The target is stromal cell-derived factor 2-like protein from Dictyostelium discoideum.

Target sequence: NESQYEDHPITKVTYGSMVKLAHVPTNFRLHSHKVSYGSSGGGSGQQSVTGFPENDDTNSLWVIKGPHGNRVLQGTVVKNGDIIRLVHSNTKKNLHSHLAVSPLTKQNEVSCFGENGEGDTGDNWIVETESGKEWMRGQVVRFKHADTKTYLQAIESAKYQNPIPGQIEISGGKSKNEDTKWRTEEGIYFDEK

Starting minibinder sequence: MSREQLEKIAELVKDMYEDYLEQLKEKKGVDASVDVEAEENEKGKIIVKVTITGTSGGEPIKVEIWLVVRPLFR

Folding the sequences together gives this model.
Amino acid sequence: NESQYEDHPITKVTYGSMVKLAHVPTNFRLHSHKVSYGSSGGGSGQQSVTGFPENDDTNSLWVIKGPHGNRVLQGTVVKNGDIIRLVHSNTKKNLHSHLAVSPLTKQNEVSCFGENGEGDTGDNWIVETESGKEWMRGQVVRFKHADTKTYLQAIESAKYQNPIPGQIEISGGKSKNEDTKWRTEEGIYFDEK
Amino acid sequence: MSREQLEKIAELVKDMYEDYLEQLKEKKGVDASVDVEAEENEKGKIIVKVTITGTSGGEPIKVEIWLVVRPLFR
Repeated sequence: NESQYEDHPITKVTYGSMVKLAHVPTNFRLHSHKVSYGSSGGGSGQQSVTGFPENDDTNSLWVIKGPHGNRVLQGTVVKNGDIIRLVHSNTKKNLHSHLAVSPLTKQNEVSCFGENGEGDTGDNWIVETESGKEWMRGQVVRFKHADTKTYLQAIESAKYQNPIPGQIEISGGKSKNEDTKWRTEEGIYFDEK
Repeated sequence: MSREQLEKIAELVKDMYEDYLEQLKEKKGVDASVDVEAEENEKGKIIVKVTITGTSGGEPIKVEIWLVVRPLFR
């Protein structure tokens, strides 16, 4: 069955899929690690989230799950308007945002949060597809934070120095623009049921 | 791709399906386990075979799923 073995460029993104998320303008991948933000200066002290410059990084994998408090059967296609969590594969913490201040651009901090994967509504992201329909691999998607109404973004000039030189700040931004565009790339896509 | 990298891919896929099966157990009465094997084919694609064995509503099931995975790490 050759169709089962091919990595098709037109693939529907489903709940349960494990994907890398490329920032369209920079081609950096959404990344997290066991390095926390500082808690002085408005930061939360939570696990940091960055844009990573290379595509072979194990810390760039995210599992798509239903919103906080609601389980969605894996294999269900993700559609425009769905509320999801993005769970960091290696640390099991949820992509999160809040009113804490990001280190470089002083926008909404984006972190990974959740003891044993247990989090709160700050883990909820509204999927916005450009088509207005199903979320498709390779096509532009945006993630609007449900609580703050800010968009997951990266700004190329907001680059960290030591100890993580070359990584870029990820934040929640108020404006929908080019820096809020993402696409799925590498991944293990769970077949539609 | 090295044997070690293939085993890491199989481990990731196994974790993914174990989470799915846990959900199916709770929602649909599926009681099953998963075994995963990964290998590289002659075209350089990583083929992952997922074998699910158990019961669904008391009836025996065995399901085999093949996945193609692009390299995730180096």

All structures and binding effects described here come from a computer model, not from measurements.

## Mutant 1: positions 20 and 47

The first mutant pairs Tyr20→Asn with Ile47→Gln. Tyr20, on the binder's helix, rests against target Gln74 and Phe190, while Ile47, on its second strand, has no lasting contact.

Introduced into the starting design, the pair produces a large loss in predicted binding, and the model cannot place the binder confidently. Losing the aromatic ring may matter, as may putting a polar residue in the strand. The starting sequence remains the working design.

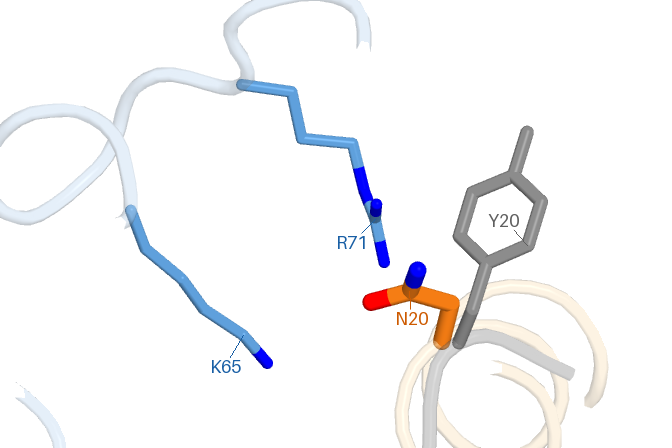
Tyr20→Asn near target Lys65 and Arg71, with the old side chain gray, the new one orange and target residues blue. Throughout, dashed lines are the polar contacts of just the one model drawn; the discussion ignores those that don't recur across predictions.

## Mutant 2: positions 27, 56 and 66

Next come Lys27→Glu, Ser56→Gly and Trp66→Lys. Of the old residues, only Trp66 reaches the target, grazing its Gln4 and Tyr5.

The computed consequence for complex formation is a large loss, with no reliable binding arrangement. Such faint original contacts don't explain the drop.

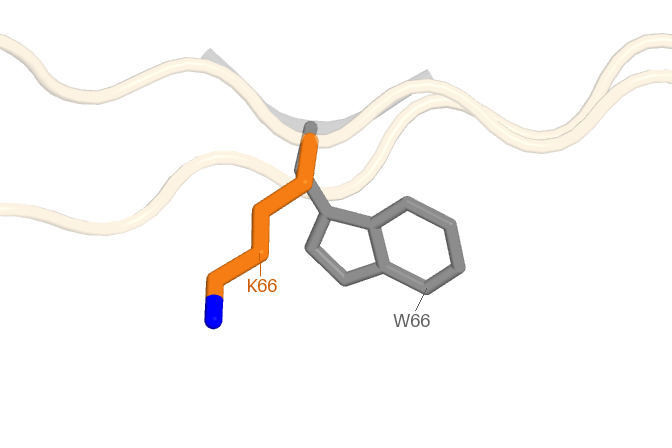
Trp66→Lys, with no target residue near enough to draw.

## Mutant 3: positions 46 and 68

Ile46→Val and Val68→Gln alter the second and third strands. Ile46 has no regular partner, and Val68 brushes target Tyr5, Glu6 and Asp7.

The pair is predicted to strengthen binding and joins the working design. Neither new residue makes a steady contact, and binder Arg70 stops leaning on target Asp7, so the source of the gain is unclear.

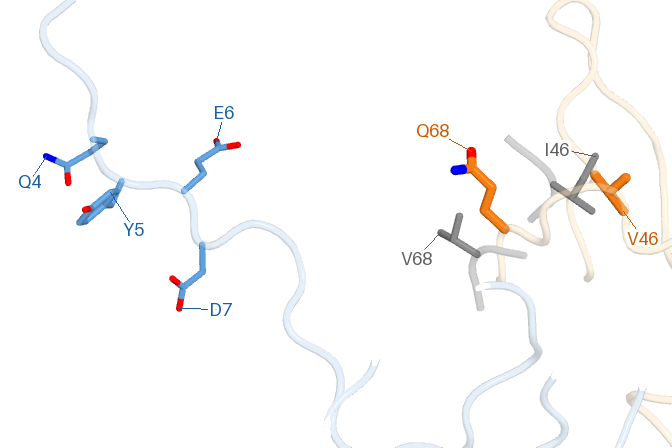
Val68→Gln and Ile46→Val, with target Gln4, Tyr5, Glu6 and Asp7.

## Mutant 4: positions 16, 20 and 73

This mutant combines Met16→Thr, Tyr20→Lys and Phe73→Asn. Met16 covers target Ile188 and Phe190, and its backbone hydrogen-bonds to target Gln74. Tyr20 meets target Gln74, Phe190 and Lys193, and Phe73 meets target Thr58.

Modelled affinity falls sharply, and no convincing complex emerges. Making three large, mostly hydrophobic side chains polar probably strips away too much packing.

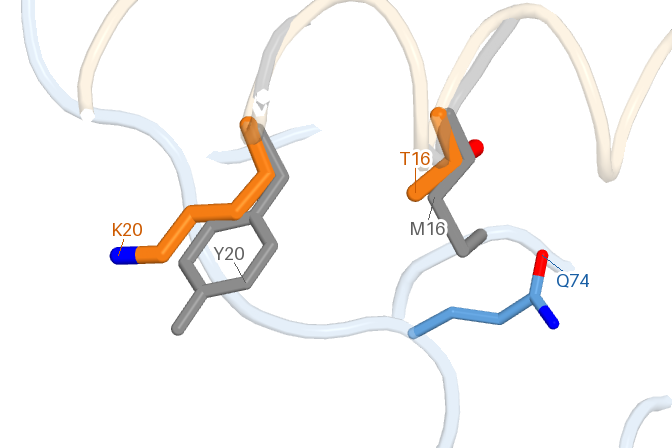
Met16→Thr and Tyr20→Lys beside target Gln74.

## Mutant 5: positions 13 and 70

Val13→Ala trims a helix residue that touches target Ile188. Arg70→Val removes a third-strand positive charge close to the target's positive Arg137.

With both mutations, the complex is expected to be about as stable as before, and neither is kept. Ala13 still reaches target Ile188. Val70 settles against target Arg137, Glu185 and Glu186 and forms a backbone hydrogen bond with target Gly187. Relief of charge repulsion may be offset by the smaller side chain at 13.

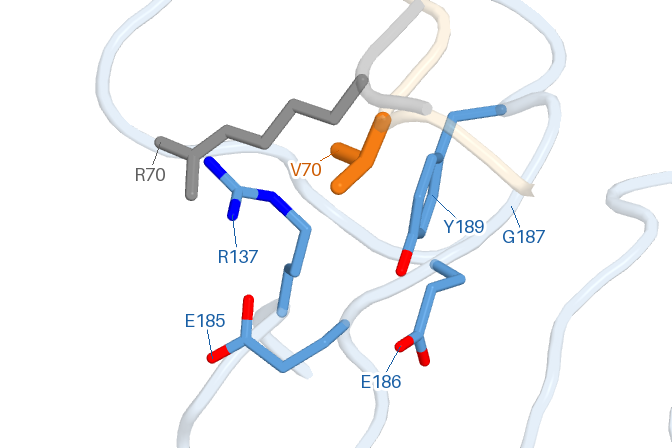
Arg70→Val among target Arg137, Glu185, Glu186, Gly187 and Tyr189.

## Mutant 6: positions 16, 27 and 73

Here the mutations are Met16→Ile, Lys27→Met and Phe73→Arg. Met16 lies on target Ile188 and Phe190, Lys27 skims target Leu73, and Phe73 contacts target Thr58.

This binder falls far below the working design in predicted binding and has no dependable placement. Isoleucine, branched near the backbone, may suit the helix poorly, but the other mutations could equally be responsible.

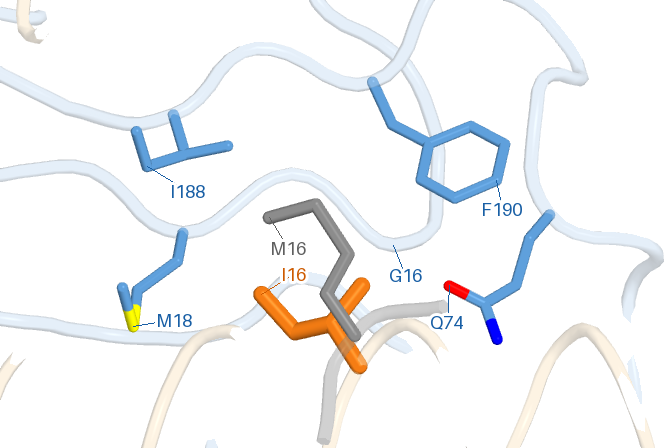
Met16→Ile with target Met18, Gln74, Ile188 and Phe190.

## Mutant 7: positions 27 and 72

Lys27→Gln changes the same light contact with target Leu73. Leu72→His replaces a loop residue that lies along target Glu186, Gly187 and Ile188 and hydrogen-bonds through its backbone to target Lys20.

Added to the working design, they cause a large predicted loss of binding and leave the binder's position uncertain. The polar histidine ring plausibly fits poorly where leucine packed, though it isn't tested alone.

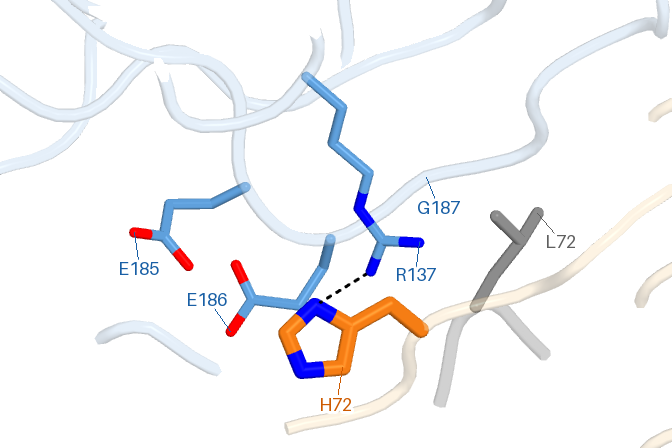
Leu72→His near target Arg137, Glu185, Glu186 and Gly187.

## Mutant 8: positions 15 and 70

Arg70→Val returns, now with Asp15→Glu. Arg70 sits near target Arg137, and Asp15, on the helix, forms a salt bridge with target Lys92.

The modelled effect on complex formation is a gain, and both mutations are carried forward. Glu15 keeps the salt bridge, while Val70 nestles against target Arg137 and Tyr189. Trading repulsion for packing likely helps, but mutant 5 made that trade without a net gain, so the longer glutamate or the retained Val13 may also count.

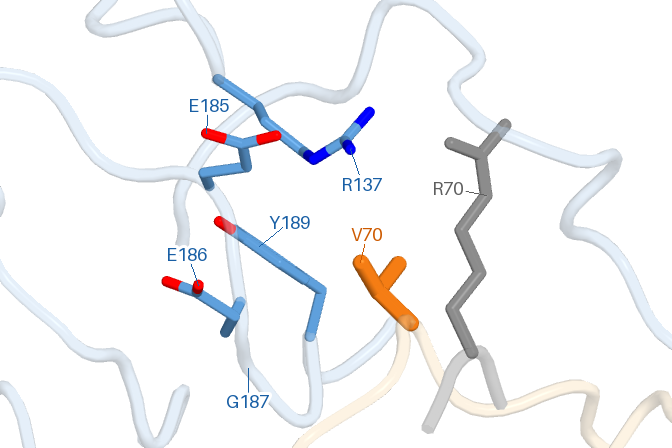
Arg70→Val with target Arg137, Gly187 and Tyr189.

## Mutant 9: positions 65 and 67

Ile65→Pro changes a loop residue with no consistent contact. Leu67→Ala shortens a third-strand residue that just reaches target Asp191.

Binding is predicted to weaken. The binder shifts, bringing Ala67 against target His8 and Pro9, with a backbone hydrogen bond to the histidine. Binder Leu12 leaves target Ile188, Val70 leaves target Tyr189, and Leu72 loses its bond to target Lys20. These losses may outweigh the new contacts.

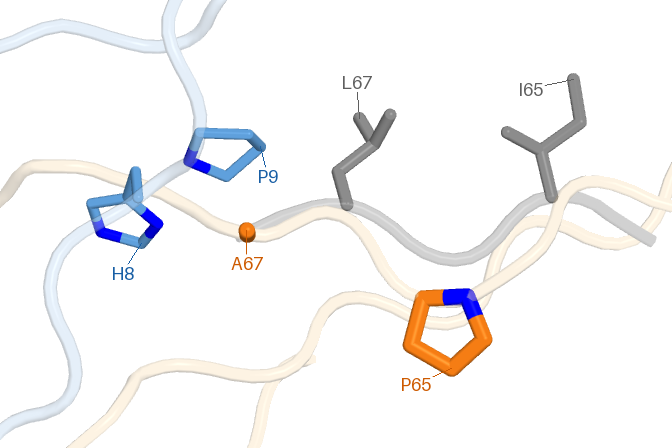
Leu67→Ala and Ile65→Pro beside target His8 and Pro9.

## Mutant 10: positions 50 and 65

Ile65→Pro now accompanies Val50→Pro, in the second strand. Neither old residue holds a contact with the target.

The variant is roughly neutral for computed affinity and is set aside. Both prolines meet target Tyr5, and Pro65 also meets target Gln4, but binder Tyr20 lets go of target Phe190 and Lys193. The gains and losses may cancel.

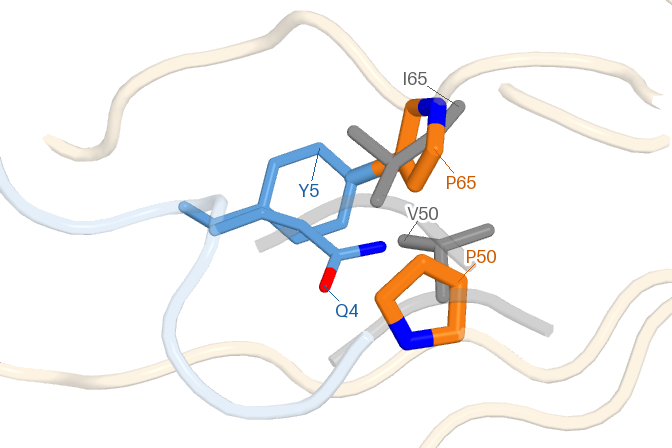
Ile65→Pro and Val50→Pro with target Gln4 and Tyr5.

## Mutant 11: positions 13 and 16

Val13→Ser and Met16→Leu change two helix residues that share target Ile188. Met16 also touches target Phe190.

If the binder takes on both, the predicted complex stays about as stable, so the working design stands. Ser13 only grazes target Ile188, while Leu16 contacts target Met18, Val63 and Ile188 and keeps the backbone bond to target Gln74. Leucine seems a workable hydrophobic substitute here.

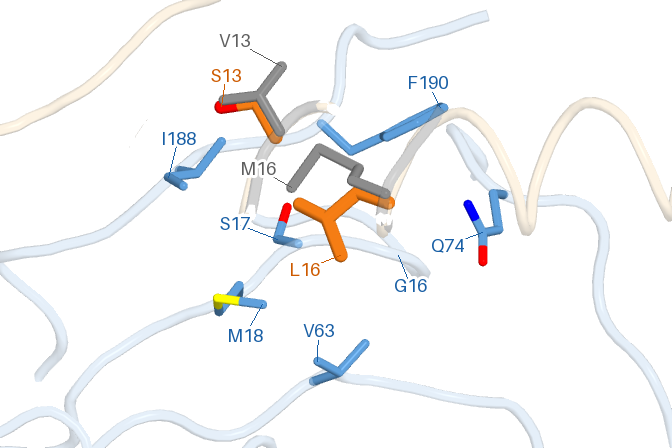
Met16→Leu and Val13→Ser facing target Met18, Val63, Gln74, Ile188 and Phe190.

## Mutant 12: positions 20 and 74

Tyr20→Asn reappears alongside Arg74→Tyr. Tyr20 lies against target Gln74, Phe190 and Lys193, and the backbone of Arg74 hydrogen-bonds to target Asp56.

In the model, this binder does far worse than the working design and finds no clear docking position. Three mutants that replace Tyr20 with a polar side chain now share this result, suggesting the ring matters, although each carries other mutations.

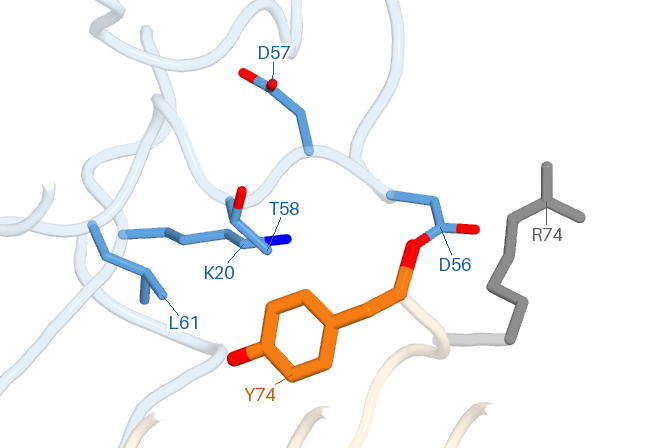
Arg74→Tyr near target Lys20, Asp56, Asp57, Thr58 and Leu61.

## Mutant 13: positions 65, 67 and 71

Ile65→Pro and Leu67→Ala are joined by Pro71→Gly. Ile65 has no steady partner, Leu67 brushes target Asp191, and Pro71, in the last loop, brushes target Glu186.

Together they produce a gain in predicted binding, and all three enter the working design. The binder shifts: Pro65 rests on target Phe190, Ala67 lightly touches that region, and Trp66 forms a backbone-to-backbone hydrogen bond with target Asp191.

Only Pro71→Gly separates this from mutant 9, so it makes the difference in this background. Gly71 itself still just skims target Glu186, so it probably acts through flexibility, letting the preceding strand settle along the target.

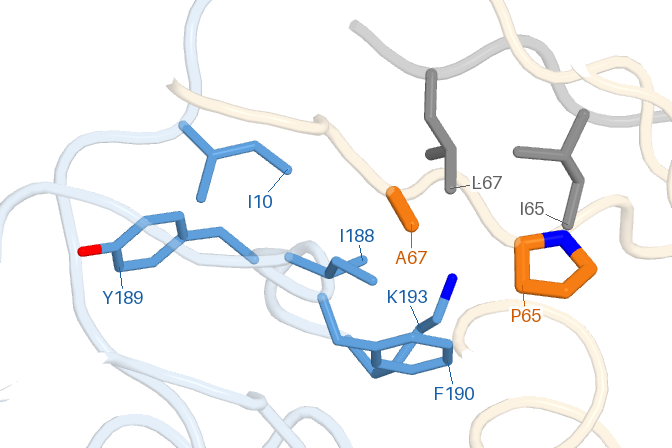
Leu67→Ala and Ile65→Pro with target Ile10, Ile188, Tyr189, Phe190 and Lys193.

## Mutant 14: positions 67 and 73

Ala67→Val enlarges a residue in light contact with target Ile10, Ile188, Tyr189 and Phe190. Phe73→Lys replaces the ring on target Thr58.

The computed effect on complex formation is probably a loss. Val67 packs more fully and bonds through its backbone to target Tyr5, and Lys73 forms a salt bridge with target Asp56. However, binder Tyr20 comes off target Phe190 and Trp66 stops packing against target Asp191, perhaps a poor exchange.

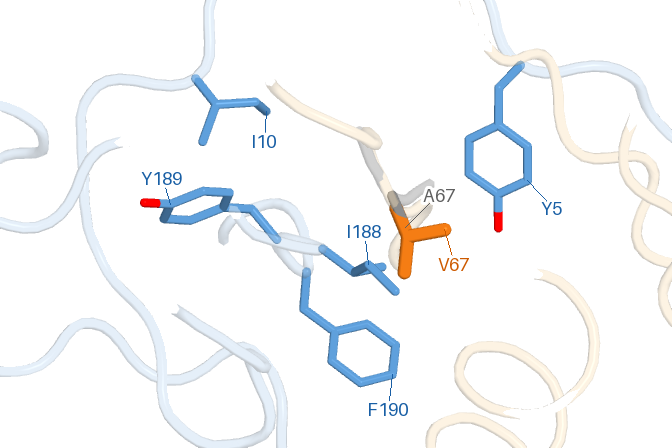
Ala67→Val among target Tyr5, Ile10, Ile188, Tyr189 and Phe190.

## Mutant 15: positions 16 and 68

Met16→Trp and Gln68→Trp add two bulky rings. Met16 touches target Ser17, Ile188 and Phe190. Gln68 by now lies against target Pro9 and Ile10 and hydrogen-bonds to the backbones of target Ile10 and Tyr189.

The pair is predicted to weaken binding. Trp16 reaches target Gly16, Met18, Gln74 and Phe190 but not Ile188. Trp68 keeps the bond to target Tyr189 but loses the one to Ile10. The binder moves, and its Tyr17 and Tyr20 leave target Phe190, possibly displaced by the extra bulk.

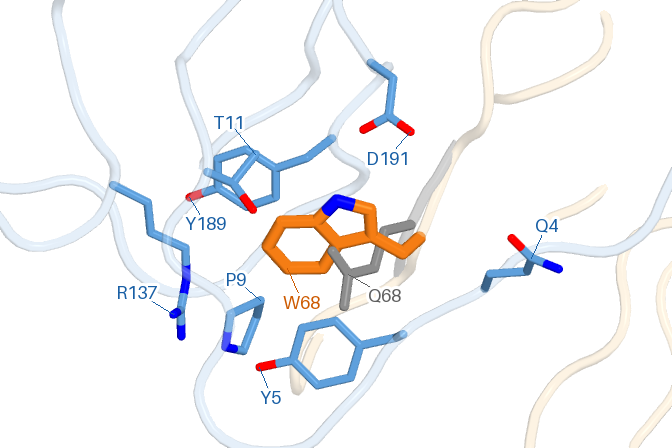
Gln68→Trp with target Tyr5, Pro9, Thr11, Arg137 and Tyr189.

## Mutant 16: positions 13 and 61

Val13→Ala is paired this time with Ile61→Ser. Val13 sits on target Ile188, and Ile61 is a loop residue without a lasting target contact.

Predicted affinity drops steeply. The binder shifts, Ala13 only skims target Met18 and Ile188, and Leu12 loses target Ile188. Since mutant 5 tolerated Ala13, serine at 61 may be unsettling the binder's fold, though the two effects can't be separated.

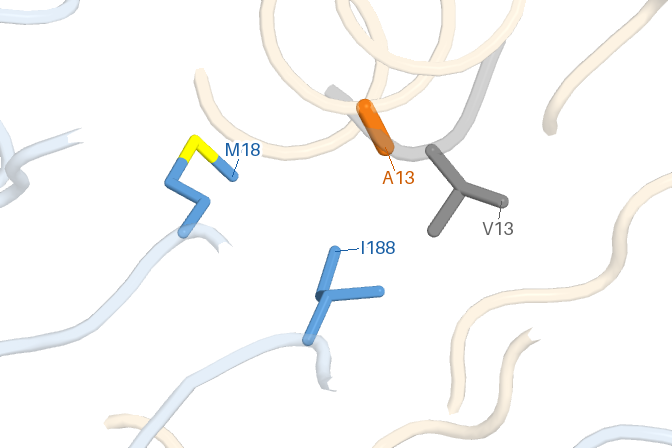
Val13→Ala opposite target Met18 and Ile188.

## Mutant 17: positions 5 and 72

Gln5→His changes a helix residue that grazes target Asp56. Leu72→Thr shortens the side chain spanning target Glu186, Gly187 and Ile188.

With these mutations, the complex is expected to be far less stable. In the shifted binder, His5 hydrogen-bonds to target Asp56, but Thr72 makes only glancing contact with target Gln4 and Glu186. As in mutant 7, losing leucine's hydrophobic packing is the likely cost.

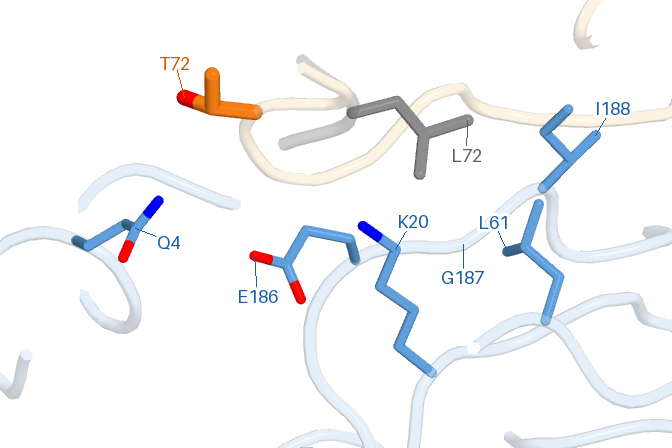
Leu72→Thr near target Lys20, Leu61, Glu186, Gly187 and Ile188.

## What this target wants

The best design is mutant 13, predicted to bind far better than the start, with a confidently modelled interface. It carries Asp15→Glu, Ile46→Val, Ile65→Pro, Leu67→Ala, Val68→Gln, Arg70→Val and Pro71→Gly.

Final sequence: MSREQLEKIAELVKEMYEDYLEQLKEKKGVDASVDVEAEENEKGKVIVKVTITGTSGGEPIKVEPWAQVVGLFR

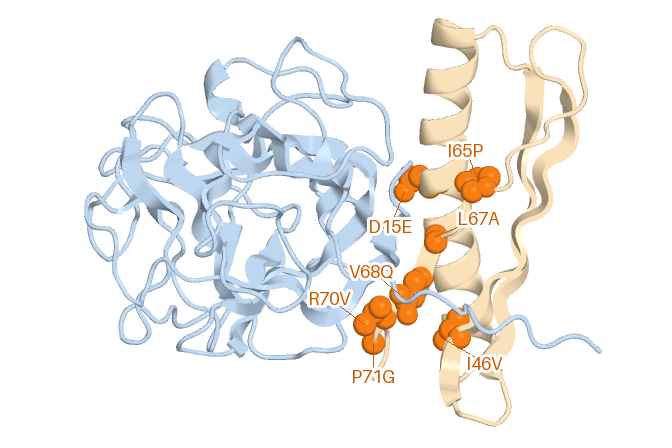
The final complex, with the target pale blue, the binder pale orange and side chains that differ from the start as orange spheres.

The predictions favor hydrophobic cover for the target's Ile188 and Phe190. Binder Leu12, Val13, Met16, Val69 and Leu72 surround the isoleucine, while Met16, Tyr17, Tyr20 and Pro65 meet the phenylalanine. The better-ranked designs keep methionine or leucine at 16, aromatic rings at 20 and 73, and leucine at 72.

Around that patch, the favored design matches charges: binder Glu15, Asp19 and Glu26 pair with target Lys92, Lys65 and Arg71, respectively, and binder Gln23 hydrogen-bonds to the target backbone. It also pairs backbones, linking binder Trp66, Gln68 and Val70 to target Asp191, Tyr189 and Gly187. This stretch does best with glutamine at 68, uncharged valine at 70, and flexible glycine at 71 accompanying Pro65 and Ala67.

The predictions argue against polar replacements for binder Met16, Tyr20, Leu72 or Phe73, against paired tryptophans at 16 and 68, and against assuming that hydrophobic residues without target contacts, such as Ile47 and Ile61, are free to change. Because every mutant carries several mutations, these preferences for single positions remain inferences.